# A minibinder interface on RidA

The target is an actinomycete RidA, an enamine deaminase of the YjgF/YER057c/UK114 family that clears reactive enamine intermediates. The site spans its N-terminal loop, a helix and the edge of its C-terminal strand.

Target sequence: MYLAGQCPVAADGSVAEGVLPQVDQVVANTAAALEFAGAEPADVVRTVVYVVTADRAVLSEVWDRLTGSEIGEAFTSASTLVGVAQLGFEGQLVELDVTAALD

Starting binder, 92 residues: GRLVKLGSLMVGGKIFNYAIVVKDPDKAIEKIIKLLEENLDEKEIEKNIKENGGAAILKNKDVKIKIVAANASAKEFVDAIKELRRQLEALQ

Every structure and outcome here is computed, and none is measured. Each mutant is built from the running best binder and compared with it.

## Contacts with the target's helix and N-terminal loop

If the binder undergoes I57V, its complex with the target is predicted to form as readily. The shorter side chain on strand 3 still meets target F36, so the missing methyl seems dispensable. I57 stays.

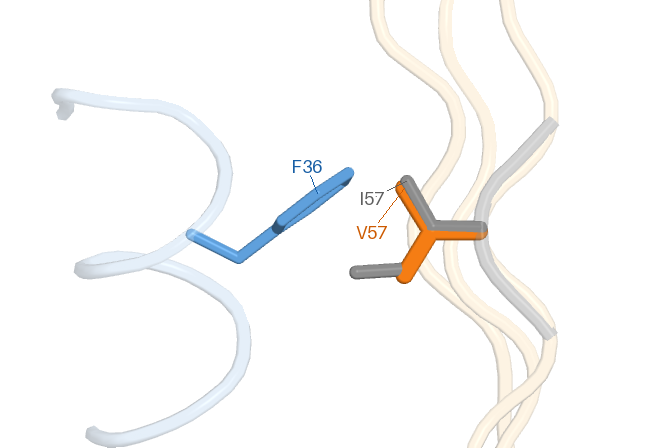
I57V beside target F36, with the old side chain gray, the new one orange and target residues blue. Each close-up shows one of several predicted models, with close polar atoms joined by dashes; the discussion ignores those that don't recur across predictions.

The L6E, Y18N, A19Y, K66I mutant is predicted to bind far worse and is dropped. It cannot be placed reliably on the target, so its contacts are unknown. In the running best, L6 nestles among target Q6, A33, L34 and V98, Y18 meets L3, A19 meets A33 and F36, and K66 lies along F36. A charge in the largely nonpolar pocket at position 6 is one plausible cause.

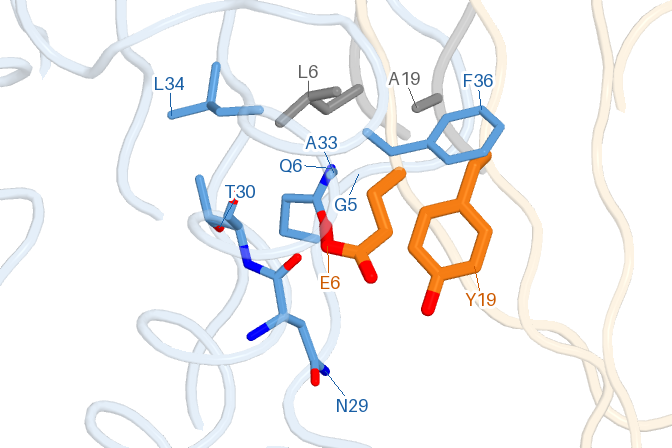
L6E and A19Y with target G5, Q6, N29, T30, A33, L34 and F36.

For I15P, the predicted call is enhanced binding, giving a new running best. Proline on strand 2 covers target C7, V9 and F89, as isoleucine does. Binder N17 gains contact with C7, while Y18, A19 and L88 lose some contact elsewhere. The ring may stiffen the backbone in a suitable shape.

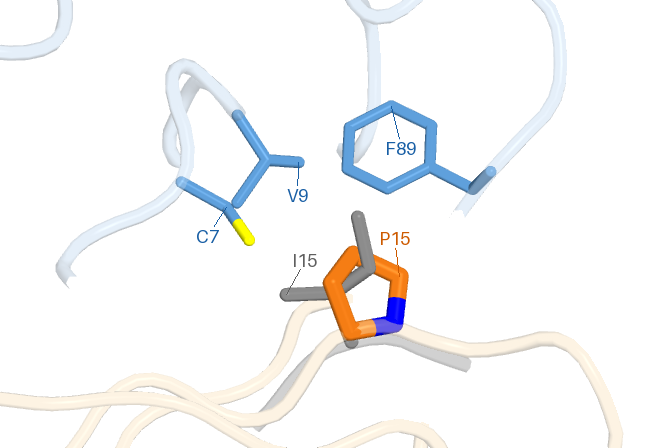
I15P with target C7, V9 and F89.

With L6I, the complex is expected to form less readily, so leucine stays. Isoleucine on strand 1 has the same pocket neighbors and the same backbone hydrogen bond to target V98. Binder A19 regains target A33 and N17 loses C7, shifts that offer no clear explanation.

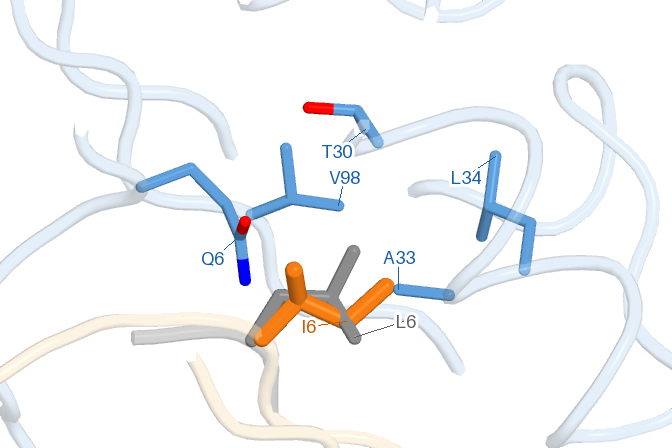
L6I with target Q6, T30, A33, L34 and V98.

The I65M mutant binds better in the model and becomes the running best. Either side chain on strand 4 only grazes target F36. The effect may be indirect, since binder K5 now reaches target M1 and L3, and Y18 recovers L3.

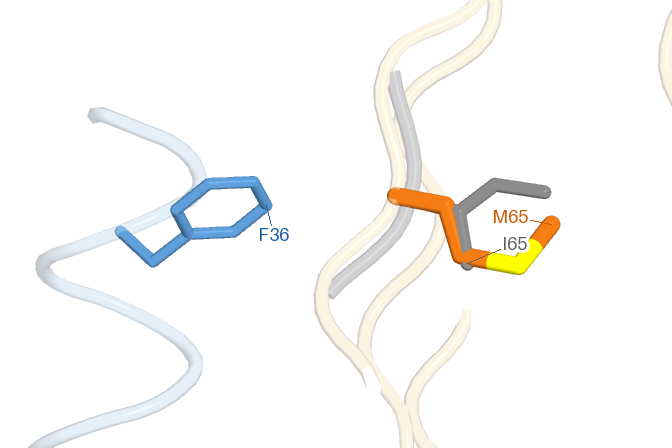
I65M near target F36.

## Helix 3, strand 1 and the periphery

For L88I with L91I, the predicted call is reduced binding, and both are discarded. On helix 3, position 88 still meets target L3, and position 91 goes from brushing M1 and Y2 to resting against M1 and L3. Binder K5 and I29 lose target M1, however. Branching near the backbone suits helices poorly, which may contribute.

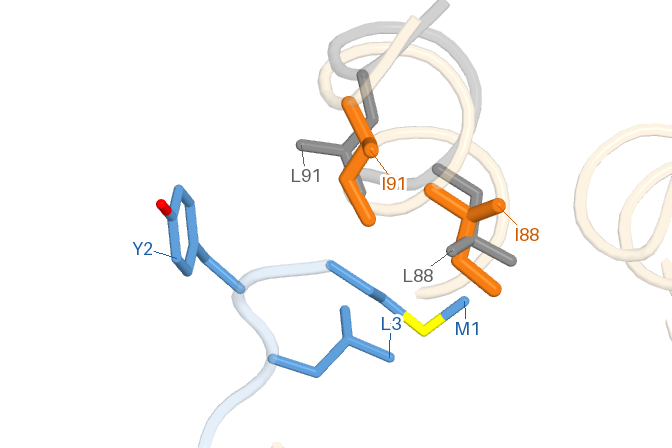
L91I and L88I with target M1, Y2 and L3.

If the binder takes L6I, L9V, M10Q and A19V, the complex is predicted to form more readily, and all four carry forward. I6 keeps the pocket contacts, and V19 meets target A33 and F36 with more nonpolar bulk than alanine. Position 9 has no lasting contact either way, Q10 loosens methionine's hold on target F89, and binder K5 gains a hydrogen bond to target T99. Since L6I alone is unfavorable, the gain presumably comes from its companions or the combination.

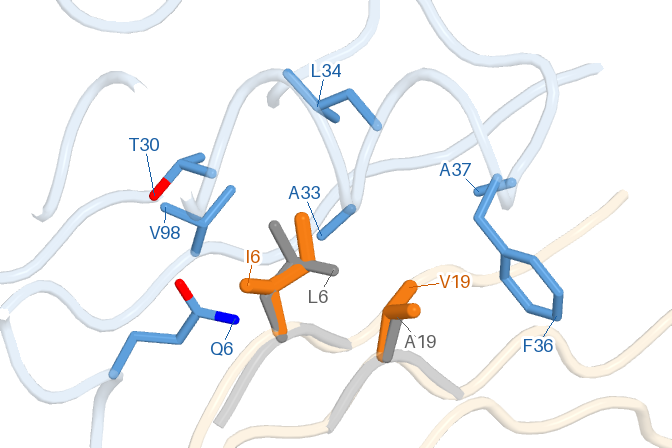
L6I and A19V with target Q6, T30, A33, L34, F36, A37 and V98.

The I49L mutant is predicted to bind about as well and is not kept. Neither residue, on helix 2, stays in touch with the target. A new hydrogen bond from binder N71 to the backbone of target D12 brings no evident benefit.

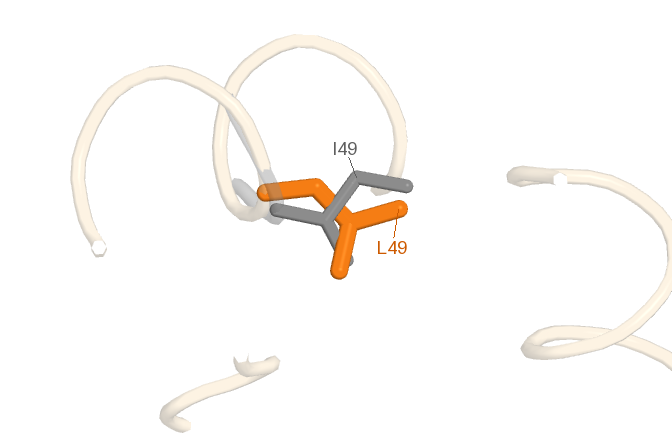
I49L, with no target residue close enough to be drawn.

For Y18F with D41S, the predicted call is enhanced binding, and the pair joins the running best. Y18 only skims target L3, A4 and Q6, whereas F18 settles against L3, which binder K5 also regains. Shedding the hydroxyl may suit that nonpolar patch. Loop position 41 has no lasting target contact, but its share cannot be separated out.

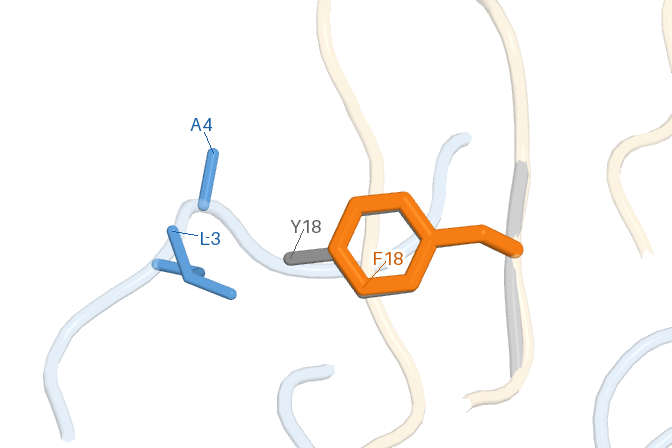
Y18F with target L3 and A4.

## Strand 1 and its neighbors

With S8T, the complex is expected to form far less readily, so serine stays. Threonine keeps serine's hydrogen bonds to the backbone of target A4 and G5, and adds a hydrogen bond and close contact with C7. Binder R2 loses its bond to the backbone of target A37. The extra methyl may crowd the loop and shift the strand, though the contacts alone do not account for so large a drop.

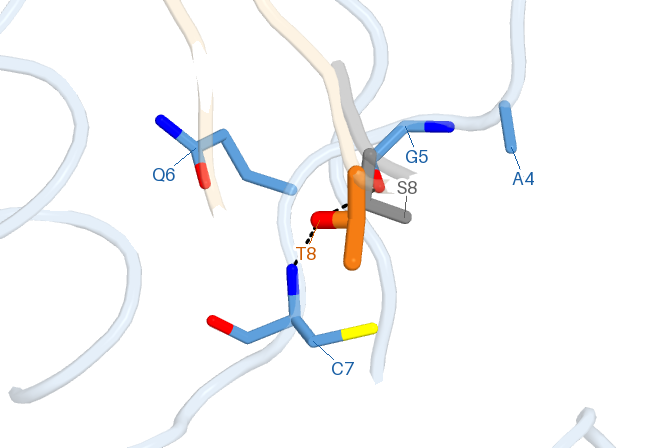
S8T with target A4, G5, Q6 and C7.

The I6F, G7S, Q10F, L91V mutant is predicted to bind far worse and is set aside. F6 extends to target T30 but loses the backbone bond to V98. S7 meets target L3, F10 covers G88 and F89, and V91 keeps M1 but loses Y2. Binder S8 and N17 also lose bonds to the target's loop backbone, and F18 leaves L3. An oversized ring at position 6 may pry the strands apart, though no single mutation can be blamed.

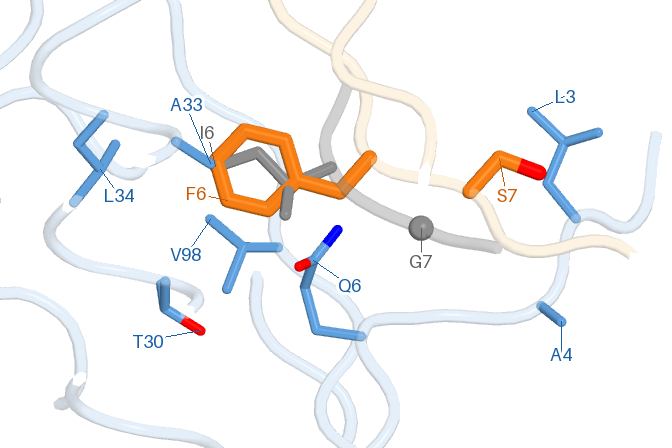
I6F and G7S with target L3, A4, Q6, T30, A33, L34 and V98.

For K5E, G7S, N17P and K64Y together, the predicted call is greatly reduced binding, and none is kept. E5 still bonds to target T99, but loses lysine's contacts with M1 and L3 and replaces the salt bridge to D97 with like charges. P17 and Y64 give up hydrogen bonds to the backbone of target C7 and F36, respectively. Where glycine makes only slight contact, S7 bonds to target A4, Q6 and D97, apparently without making up for those losses.

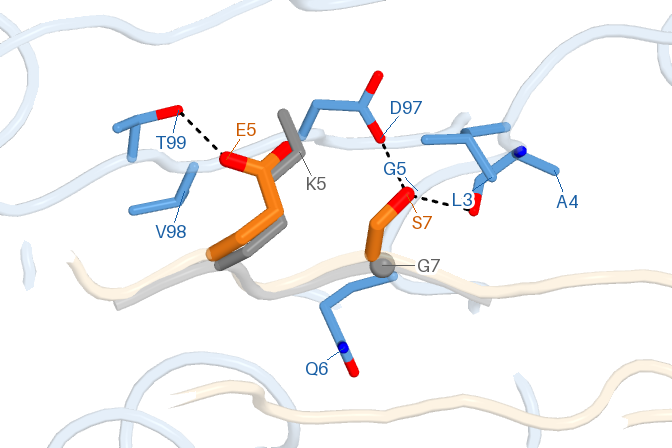
K5E and G7S with target L3, A4, G5, Q6, D97, V98 and T99.

If the binder undergoes G1L, G7S, K66G and L91K, the complex is predicted to form far less readily, so the running best stands. Position 1 remains at the fringe of target L102 and D103, and S7 bonds to the A4 backbone. G66 gives up most contact with target F36, K91 only brushes M1 and L3, and binder K5 and F18 lose L3. Every mutant carrying G7S fares far worse, which suggests little room there, but it is never tested alone.

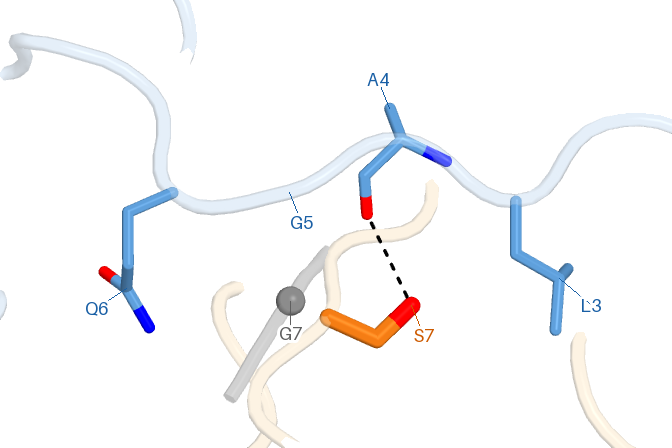
G7S with target L3, A4, G5 and Q6.

## Around the target's termini

The L88A mutant binds worse in the model and is dropped. Leucine covers target M1 and L3, while alanine scarcely reaches M1. Binder K5 loses both too, so L88 probably supports a shared nonpolar cluster. New hydrogen bonds to target Q6 do not compensate.

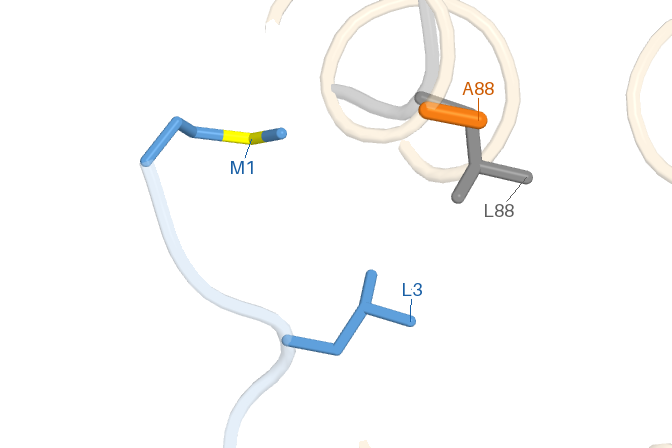
L88A with target M1 and L3.

For R2E with Q87Y, the predicted call is reduced binding, and neither carries forward. E2 keeps its backbone pairing and contact with target L102, but loses arginine's bond to the A37 backbone and brings negative charge near D103. Y87 engages target Y2 and L3, where glutamine only grazes L3, yet binder K5 loses M1 and L3, and L88 loses L3. Either mutation could be responsible.

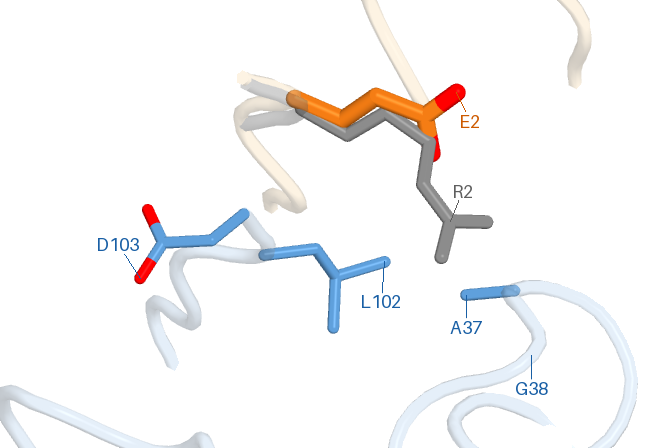
R2E with target A37, G38, L102 and D103.

With L91A, the complex is expected to form as readily, and leucine stays. Alanine gives up the contacts with target M1 and Y2, so these appear to contribute little.

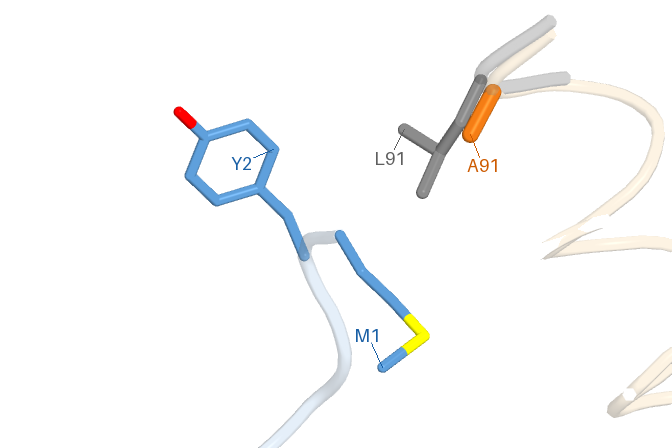
L91A with target M1 and Y2.

The L88W mutant is predicted to bind worse and is not kept. Tryptophan meets target L3 but loses M1. Binder K5 and I32 also lose M1, and F18 loses L3. As both alanine and tryptophan fall short, this position seems to favor leucine's size and shape.

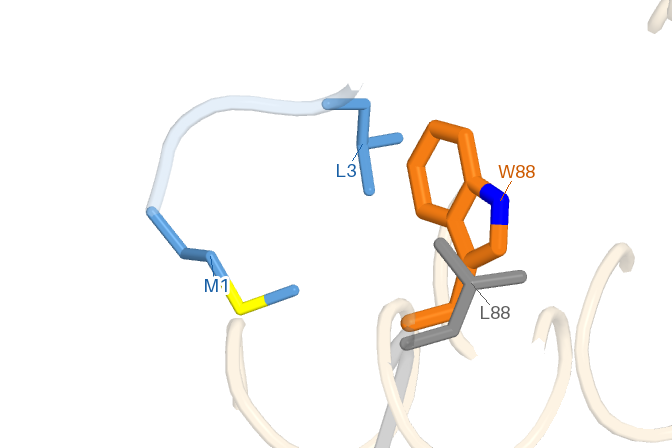
L88W with target M1 and L3.

## The whole interface

The best design carries L6I, L9V, M10Q, I15P, Y18F, A19V, D41S and I65M. It is predicted to bind far better than the start, with a confidently modelled interface.

Final binder: GRLVKIGSVQVGGKPFNFVIVVKDPDKAIEKIIKLLEENLSEKEIEKNIKENGGAAILKNKDVKMKIVAANASAKEFVDAIKELRRQLEALQ

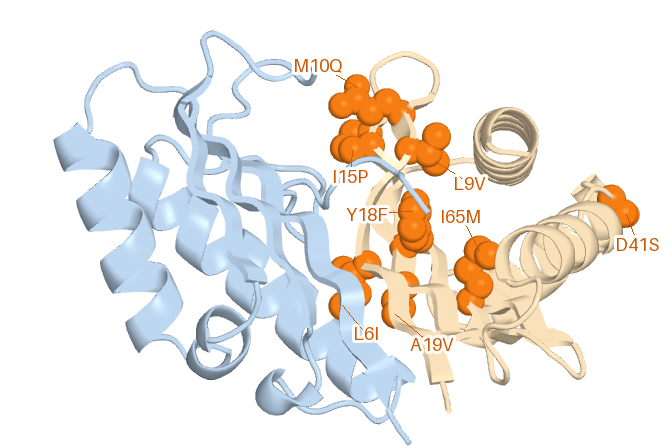
The final complex, with the target pale blue, the binder pale orange and side chains that differ from the start as orange spheres.

The predictions favor a binder strand that pairs through R2, V4 and I6 with target L102, A100 and V98, and through S8 with target A4 and G5. Position 8 prefers serine to threonine, despite threonine's extra contacts. The best design has a medium aliphatic residue at 6, glycine at 7, a lysine at 5 facing target D97, and hydrogen bonds from R2, N17 and K64 to the target backbone.

Nonpolar contacts complete the site. Binder P15 covers target C7, V9 and F89, while V19, I57, K64 and K66 surround target F36. Binder F18 and L88 meet target L3, with leucine preferred at 88 over alanine or tryptophan. Position 57 tolerates valine, and 91 tolerates alanine.

The predictions also caution against charge or a large ring at 6, serine at 7, acids at 2 or 5, and removing the side chain at 66, although that evidence comes only from combined mutations.